Biochemist: A phenylalanine juts from a helical face of our target, a bacterial plasmid stabilization system protein. How does our 94-residue minibinder meet it?

The target sequence is MIVKFDSAAKAEFDETLLWYGQQSFEAALRFSAEIDAAIRKIADEPKRFSRTLAKCQRCELIRFPYSVIFFAIAGKIRIVAIAHHKRRPGYWRRRV

The starting binder is DDDEIFEIILSIMVEFTAKAFKLLDGPADGKVDKKEFDELLREAFDFADFALDILDKTPGDDDDEIKEFKRIVKQFKRLLNIMKRKRRRIRKRR

Modelled complex:
């Protein structure tokens, strides 16, 4: 299963990682580790995750108020957004 | 023993990270901040490479604990790269 970040999702990841890193290296490390774990779960069994808008699916992080929004088709996974839970639902919709 | 090495490496990465963000978020007064930031990042990358070399030479280097700490050092390098690209104050939604 091939996983690729859309540029907007990569930017959201980078900005969020910087935000937590400014607080502490350990916070950034925990955030990055949870994102990596979420990506592995998505790549392993994408169909088990809840559906959301625009044919996307959502994997909610455990310790952080973010969800990985992804689109799975034909053996490929696009990471569409790293979405903070307080953002307007579906703000990423037009990225698909 | 191995725990002491891990604690020392982690402590130094924490210190590099704190210093880098202080320079990144400081007043943009020009050349001094940019030069100091670039030198700090160079030193931090050199340290990260040195730490990875130490971990490769640590007895039991196939140990899951050593592999996990190598991953931590690689995440440190990832954060350094992101800071290098931004070079300004960071604000994020929470």
């Amino acid at each position: 299963m091939i996983v690729k970040f859309d540029s907007a999702a990569k930017a959201e990841f980078d900005e969020t990682l910087l935000w937590y890193g400014q607080q502490s290296f350990e916070a950034a490390l925990r955030f990055s580790a949870e994102i990596d774990a979420a990506i592995r779960k998505i790549a392993d069994e994408p169909k088990r995750f809840s559906r959301t808008l625009a044919k996307c699916q959502r994997c909610e992080l455990i310790r952080f108020p973010y969800s990985v929004i992804f689109f799975a088709i034909a053996g490929k996974i696009r990471i569409v957004a790293i979405a903070h839970h307080k953002r307007r639902p579906g703000y990423w919709r037009r990225r698909v | 023993d191995d725990d002491e090495i891990f604690e020392i490496i982690l402590s130094i990465m924490v210190e590099f990270t704190a210093k880098a963000f202080k320079l990144l978020d400081g007043p943009a007064d020009g050349k001094v901040d940019k030069k100091e930031f670039d030198e700090l990042l160079r030193e931090a990358f050199d340290f990260a490479d040195f730490a990875l070399d130490i971990l490769d030479k640590t007895p039991g280097d196939d140990d899951d604990e050593i592999k996990e700490f190598k991953r931590i050092v690689k995440q440190f390098k990832r954060l350094l790269n992101i800071m290098k690209r931004k070079r300004r104050r960071i604000r994020k939604r929470r």

Structural biologist: Its first and third helices flank that ring, target Phe25. All structures and outcomes here are computed, not measured. Each trial mutates the incumbent, the best binder so far, and is judged against it.

Biochemist: Take Arg85Lys. The arginine forms a salt bridge with target Asp14, near the like-charged Lys10.

Structural biologist: Expected binding is about the same. Lysine makes no steady contact, so that bridge seems dispensable.

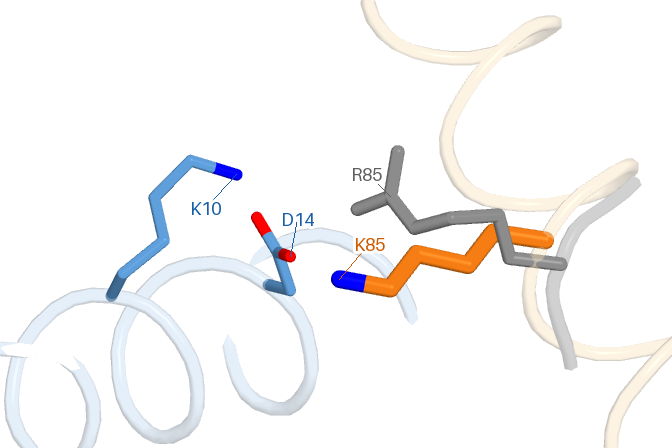
Arg85Lys beside target Lys10 and Asp14, with the old side chain gray, the new one orange and target residues blue. Throughout, dashed lines are the polar contacts of just the one model drawn; the discussion ignores those that don't recur across predictions.

Biochemist: What about Val14Ile, Ile82Phe, Arg85Val and Lys92Tyr? Val14 touches target Phe25, Ile82 meets target Asp14, Leu17 and Leu18, Arg85 has its bridge, and Lys92 has no steady partner.

Structural biologist: That is expected to be a much weaker binder, with no reliable placement on the target. Phe82 might crowd the interface, but no mutation is isolated.

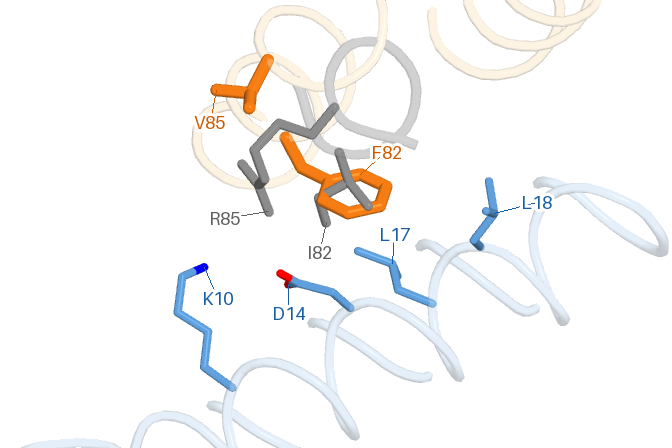
Ile82Phe and Arg85Val with target Lys10, Asp14, Leu17 and Leu18.

Biochemist: And Lys92Val, at that unpartnered position?

Structural biologist: Predicted binding hardly changes. Valine also makes no lasting contact.

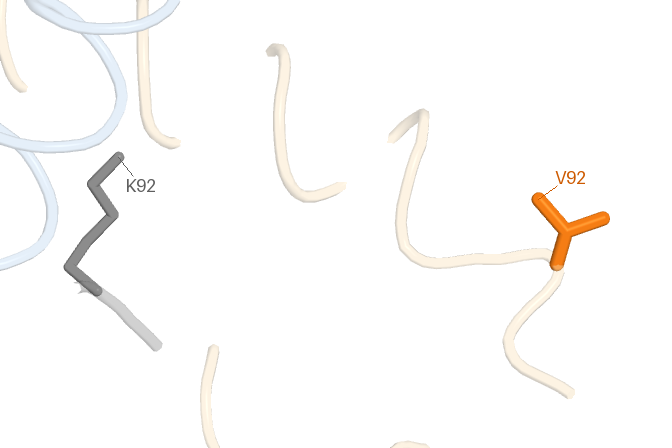
Lys92Val, with the old binder laid onto the new pose and no target residue close enough to draw.

Biochemist: Next, Leu10Tyr and Phe21Met. Leu10 rests on target Phe25, and Phe21 on target Leu18, Gly21 and Gln22.

Structural biologist: We expect a stronger binder, and it becomes the incumbent. Met21 keeps the same partners, while Tyr10 spans target Phe25 and Leu29. Wider hydrophobic coverage may help, though both mutations arrive together.

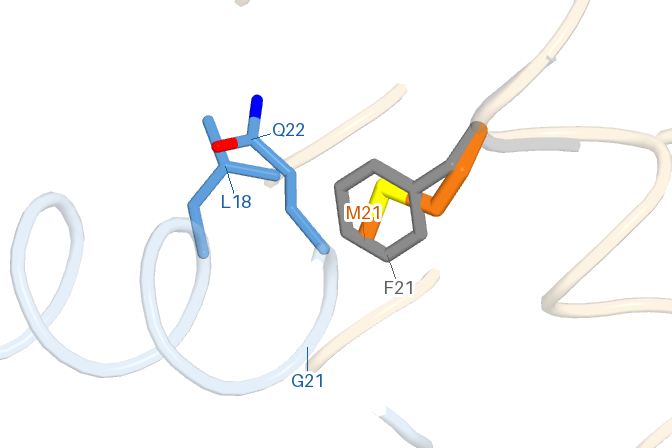
Phe21Met with target Leu18, Gly21 and Gln22.

Biochemist: How about Tyr10Met, Leu24Asn, Phe76Met and Lys86Tyr? Tyr10 and Phe76 contact target Phe25, while Lys86 meets target Leu18 and Leu24 grazes it.

Structural biologist: A far weaker binder is expected, and its position is uncertain. Removing two rings from around target Phe25 is one possible cause.

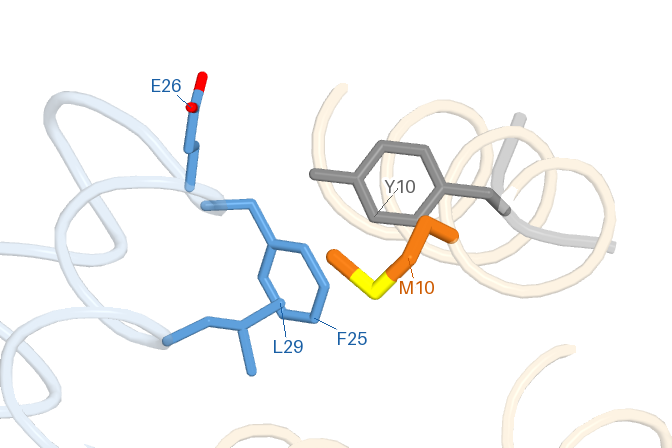
Tyr10Met with target Phe25, Glu26 and Leu29.

Biochemist: Arg89 has no steady target contact. What does Arg89His do?

Structural biologist: It is expected to bind about as well. Histidine finds no partner either.

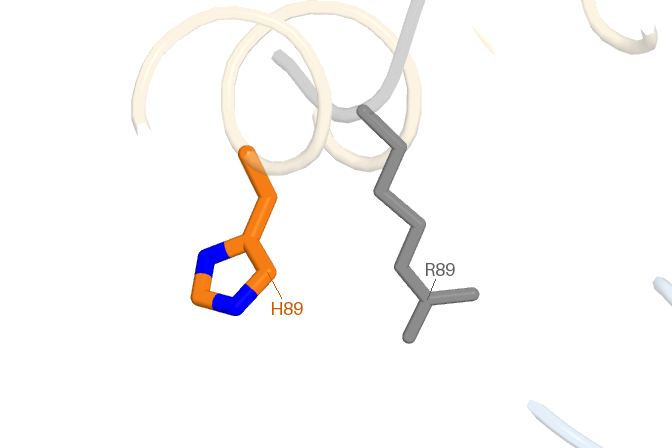
Arg89His, with the old binder laid onto the new pose and no target residue within drawing range.

Biochemist: Consider Gln75Arg. The glutamine lies against target Leu29 and Ser32, hydrogen-bonding to the serine.

Structural biologist: This is expected to be a stronger binder and is carried forward. Arginine loses the hydrogen bond but adds target Ala33 and a salt bridge to Asp36, which binder Arg78 now also bridges. Those charge pairs probably outweigh repulsion from nearby target Arg40.

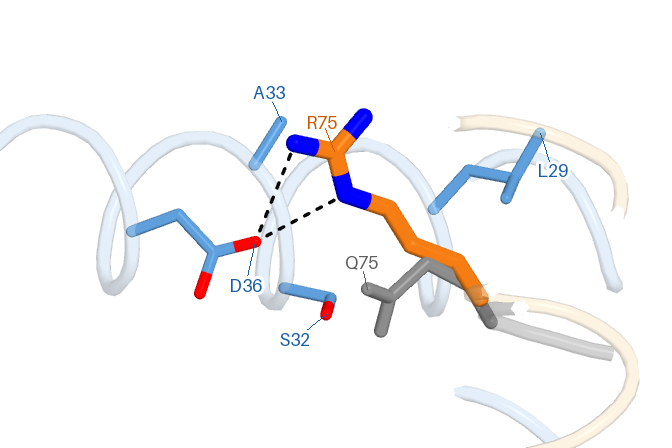
Gln75Arg with target Leu29, Ser32, Ala33 and Asp36.

Biochemist: And Met13Gln, where methionine leans on target Phe25?

Structural biologist: No real change in binding is predicted. Glutamine leans there too, suggesting that a polar chain of similar length suffices.

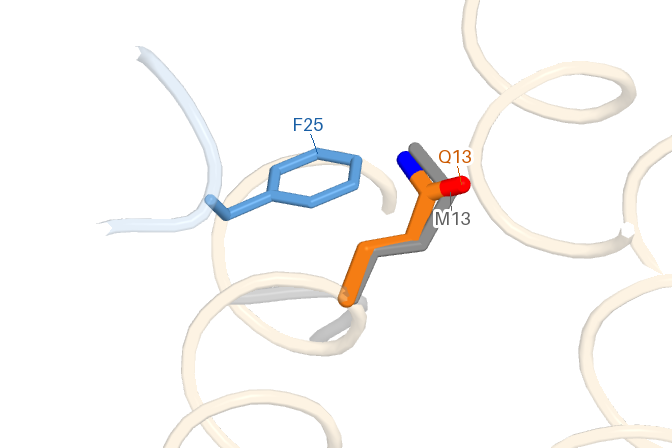
Met13Gln with target Phe25.

Biochemist: Now Thr17Ile, Met21His, Asp25Leu and Leu79Ile. On the target, Thr17 touches Phe25, Met21 covers Leu18, Gly21 and Gln22, Asp25 hydrogen-bonds to Gln22, and Leu79 meets Leu17.

Structural biologist: The expectation is a much weaker binder. Packing persists, His21 hydrogen-bonds to the backbone of target Gly21, and Ile79 adds target Phe25. Hydrogen bonds to target Gln22 and, from binder Arg78, to Ser32 disappear, but the contacts don't clearly explain so large a drop.

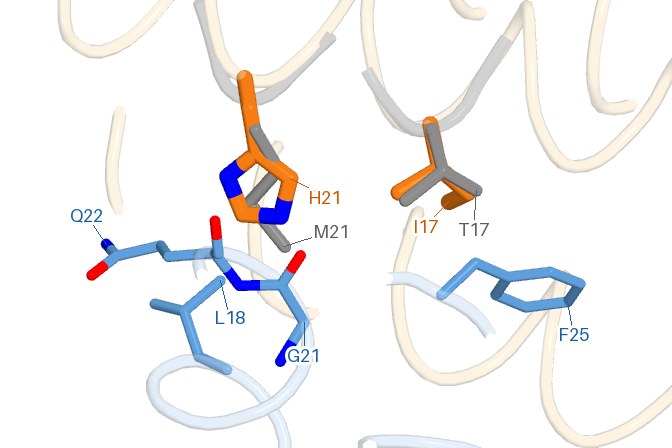
Met21His and Thr17Ile with target Leu18, Gly21, Gln22 and Phe25.

Biochemist: What of Tyr10Glu with Met83Arg? Tyr10 sits on target Phe25, and Met83 just brushes target Leu18.

Structural biologist: Together they are expected to make a far weaker binder, without a trustworthy pose. Either charge could be costly beside hydrophobic residues, and target Glu26 might repel the glutamate.

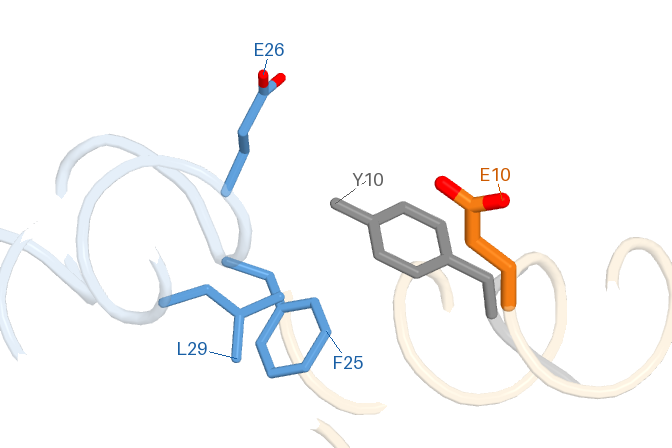
Tyr10Glu, laid onto the earlier design's pose, with target Phe25, Glu26 and Leu29.

Biochemist: Then Val14Asp, Asp25Gln, Leu79Phe and Ile82Val? Their present target partners are, respectively, Phe25, Gln22, Leu17, and the trio of Asp14, Leu17 and Leu18.

Structural biologist: A stronger binder is expected, giving a new incumbent. Phe79 covers target Leu17, Leu18, Gly21 and Ala28. The other three keep their partners, with Gln25 packing rather than hydrogen-bonding, while binder Arg75 leaves target Leu29 and Arg78 leaves Leu17. The small glycine and alanine plausibly make room for a ring, but the credit belongs to the set.

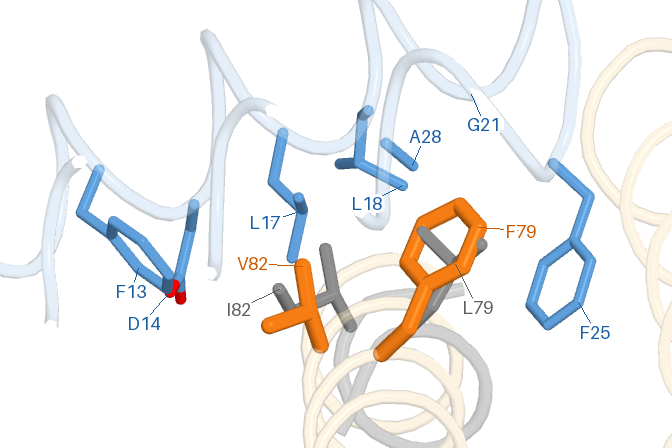
Leu79Phe and Ile82Val with target Asp14, Leu17, Leu18, Gly21 and Ala28.

Biochemist: Take Tyr10Asn, Arg75Gln, Phe79Leu and Arg85Lys. Tyr10 covers target Phe25 and Leu29, Phe79 fills the patch around target Gly21, and the arginines bridge to target Asp36 and Asp14.

Structural biologist: This one is expected to be a much weaker binder. Asn10 loses steady contact, and Leu79 keeps only target Leu17. Gln75 trades its bridge for hydrogen bonds to target Ser32 and Asp36, while Lys85 retains its own. Several losses probably add up.

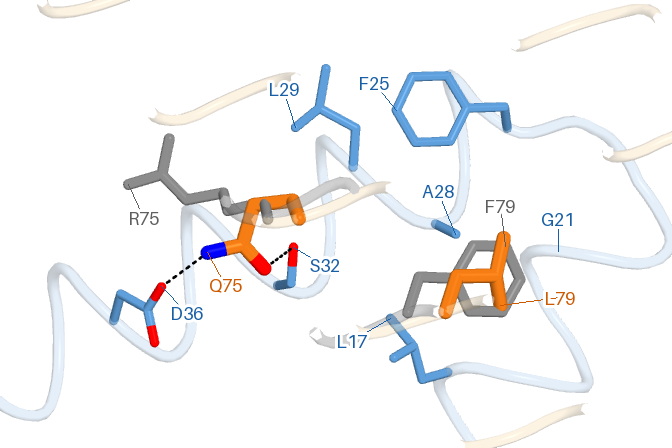
Phe79Leu and Arg75Gln with target Leu17, Gly21, Ala28, Ser32 and Asp36.

Biochemist: And Gln25Asp, Arg75Lys, Phe76Leu and Met83Gly? On the target, Gln25 touches Gln22, Arg75 bridges to Asp36, Phe76 meets Phe25, and Met83 skims Leu18.

Structural biologist: We expect a far weaker binder, with no dependable docking. Glycine may destabilize the helix and leucine may pack less fully, but the causes can't be separated.

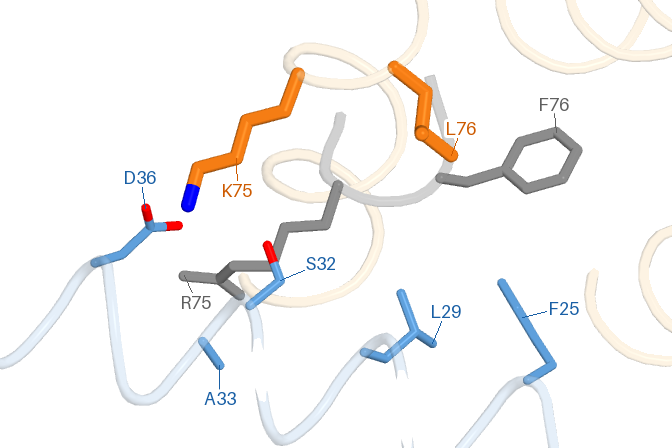
Arg75Lys and Phe76Leu, laid onto the earlier design's pose, with target Phe25, Leu29, Ser32 and Asp36.

Biochemist: How do Tyr10Leu and Gln25Asp fare? Tyr10 lies over target Phe25 and Leu29, and Gln25 against target Gln22.

Structural biologist: The pair is expected to give a weaker binder. Leu10 only grazes target Phe25, and Asp25 scarcely reaches target Gln22. Both shorter chains seem to cover less surface.

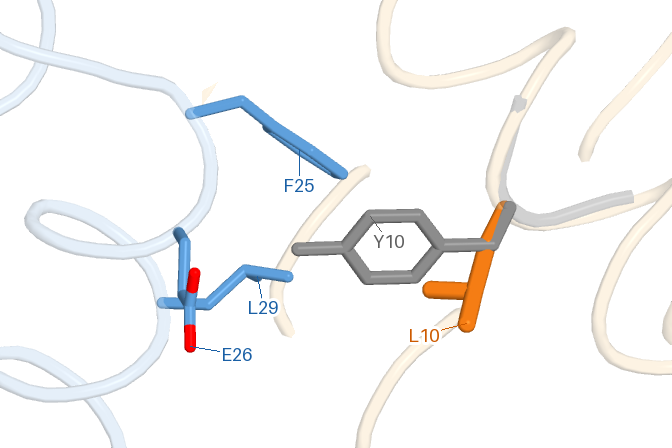
Tyr10Leu with target Phe25, Glu26 and Leu29.

Biochemist: What about Phe79Asn and Val82Ile? Both old residues contact target Leu17 and Leu18, with Phe79 also on Gly21 and Ala28, and Val82 on target Asp14.

Structural biologist: Expect a much weaker binder, with no convincing pose. Earlier incumbents carry Ile82, so I suspect the polar asparagine on that hydrophobic patch.

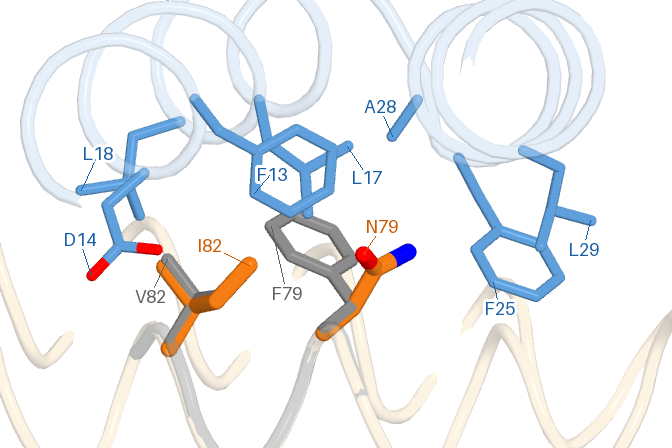
Phe79Asn and Val82Ile, laid onto the earlier design's pose, with target Asp14, Leu17, Leu18 and Ala28.

Biochemist: Consider Gln25Thr, Arg78Tyr, Phe79Leu and Arg89Tyr. Gln25 meets target Gln22, Arg78 engages target Phe13, Ser32 and Asp36, Phe79 fills its patch, and Arg89 is unpartnered.

Structural biologist: Expected binding is about level, so the incumbent stays. Thr25 keeps its partner, Tyr89 finds none, and Leu79 touches only target Leu17. Tyr78 lies against target Phe13, Asp14 and Leu17 and hydrogen-bonds to that aspartate, perhaps offsetting the lost ring and salt bridge.

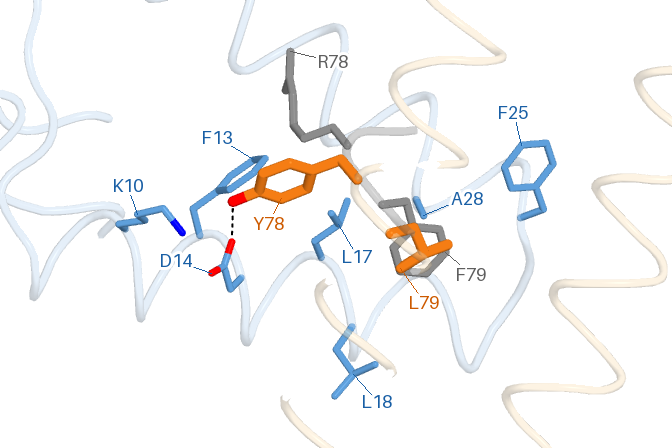
Arg78Tyr and Phe79Leu with target Phe13, Asp14, Leu17, Leu18 and Ala28.

Biochemist: And Tyr10Leu alone, replacing the ring on target Phe25 and Leu29?

Structural biologist: It is expected to be a weaker binder. Leucine loses target Leu29 and hardly reaches Phe25. This isolates the tyrosine's contribution, which probably comes from spanning both.

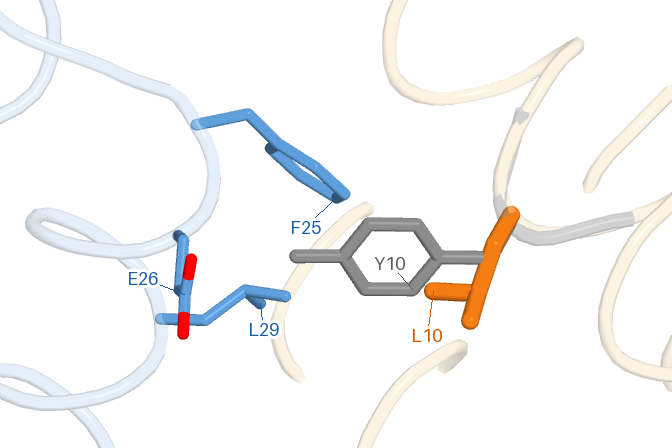
Tyr10Leu beside target Phe25, Glu26 and Leu29.

Biochemist: Which design comes out best?

Structural biologist: The one carrying Leu10Tyr, Val14Asp, Phe21Met, Asp25Gln, Gln75Arg, Leu79Phe and Ile82Val. It is expected to be a far stronger binder than the start, with a confidently modelled interface.

Its sequence is DDDEIFEIIYSIMDEFTAKAMKLLQGPADGKVDKKEFDELLREAFDFADFALDILDKTPGDDDDEIKEFKRIVKRFKRFLNVMKRKRRRIRKRR

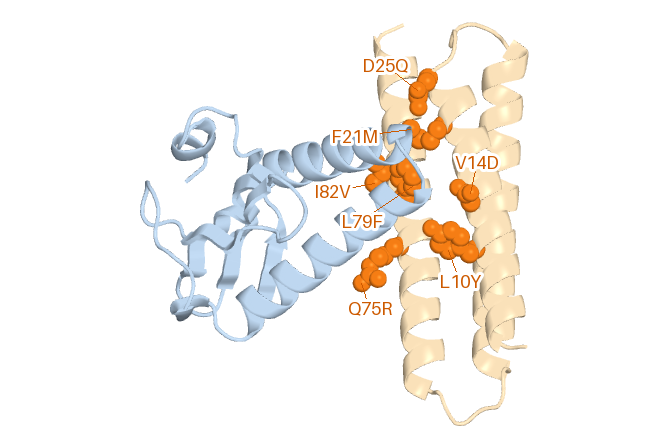
The final complex, with the target pale blue, the binder pale orange and side chains that differ from the start as orange spheres.

Biochemist: So what does this target want?

Structural biologist: The predictions favor surrounding target Phe25 with binder positions 10, 13, 14, 17 and 76, and reaching target Asp36 with arginine at 75. Single mutations support Tyr10 and Arg75, and show that position 13 tolerates glutamine.

Less directly, they favor keeping Phe76, methionine at 21 over target Leu18, Gly21 and Gln22, and a compact hydrophobe at 82. The patch around target Leu17 suits phenylalanine at 79, though leucine serves in a variant with Tyr78. Positions 85, 89 and 92 appear forgiving.

They disfavor shortening Tyr10 and, judging only from combined mutations, putting small polar or charged residues at 10 or 79, or charge or glycine at 83.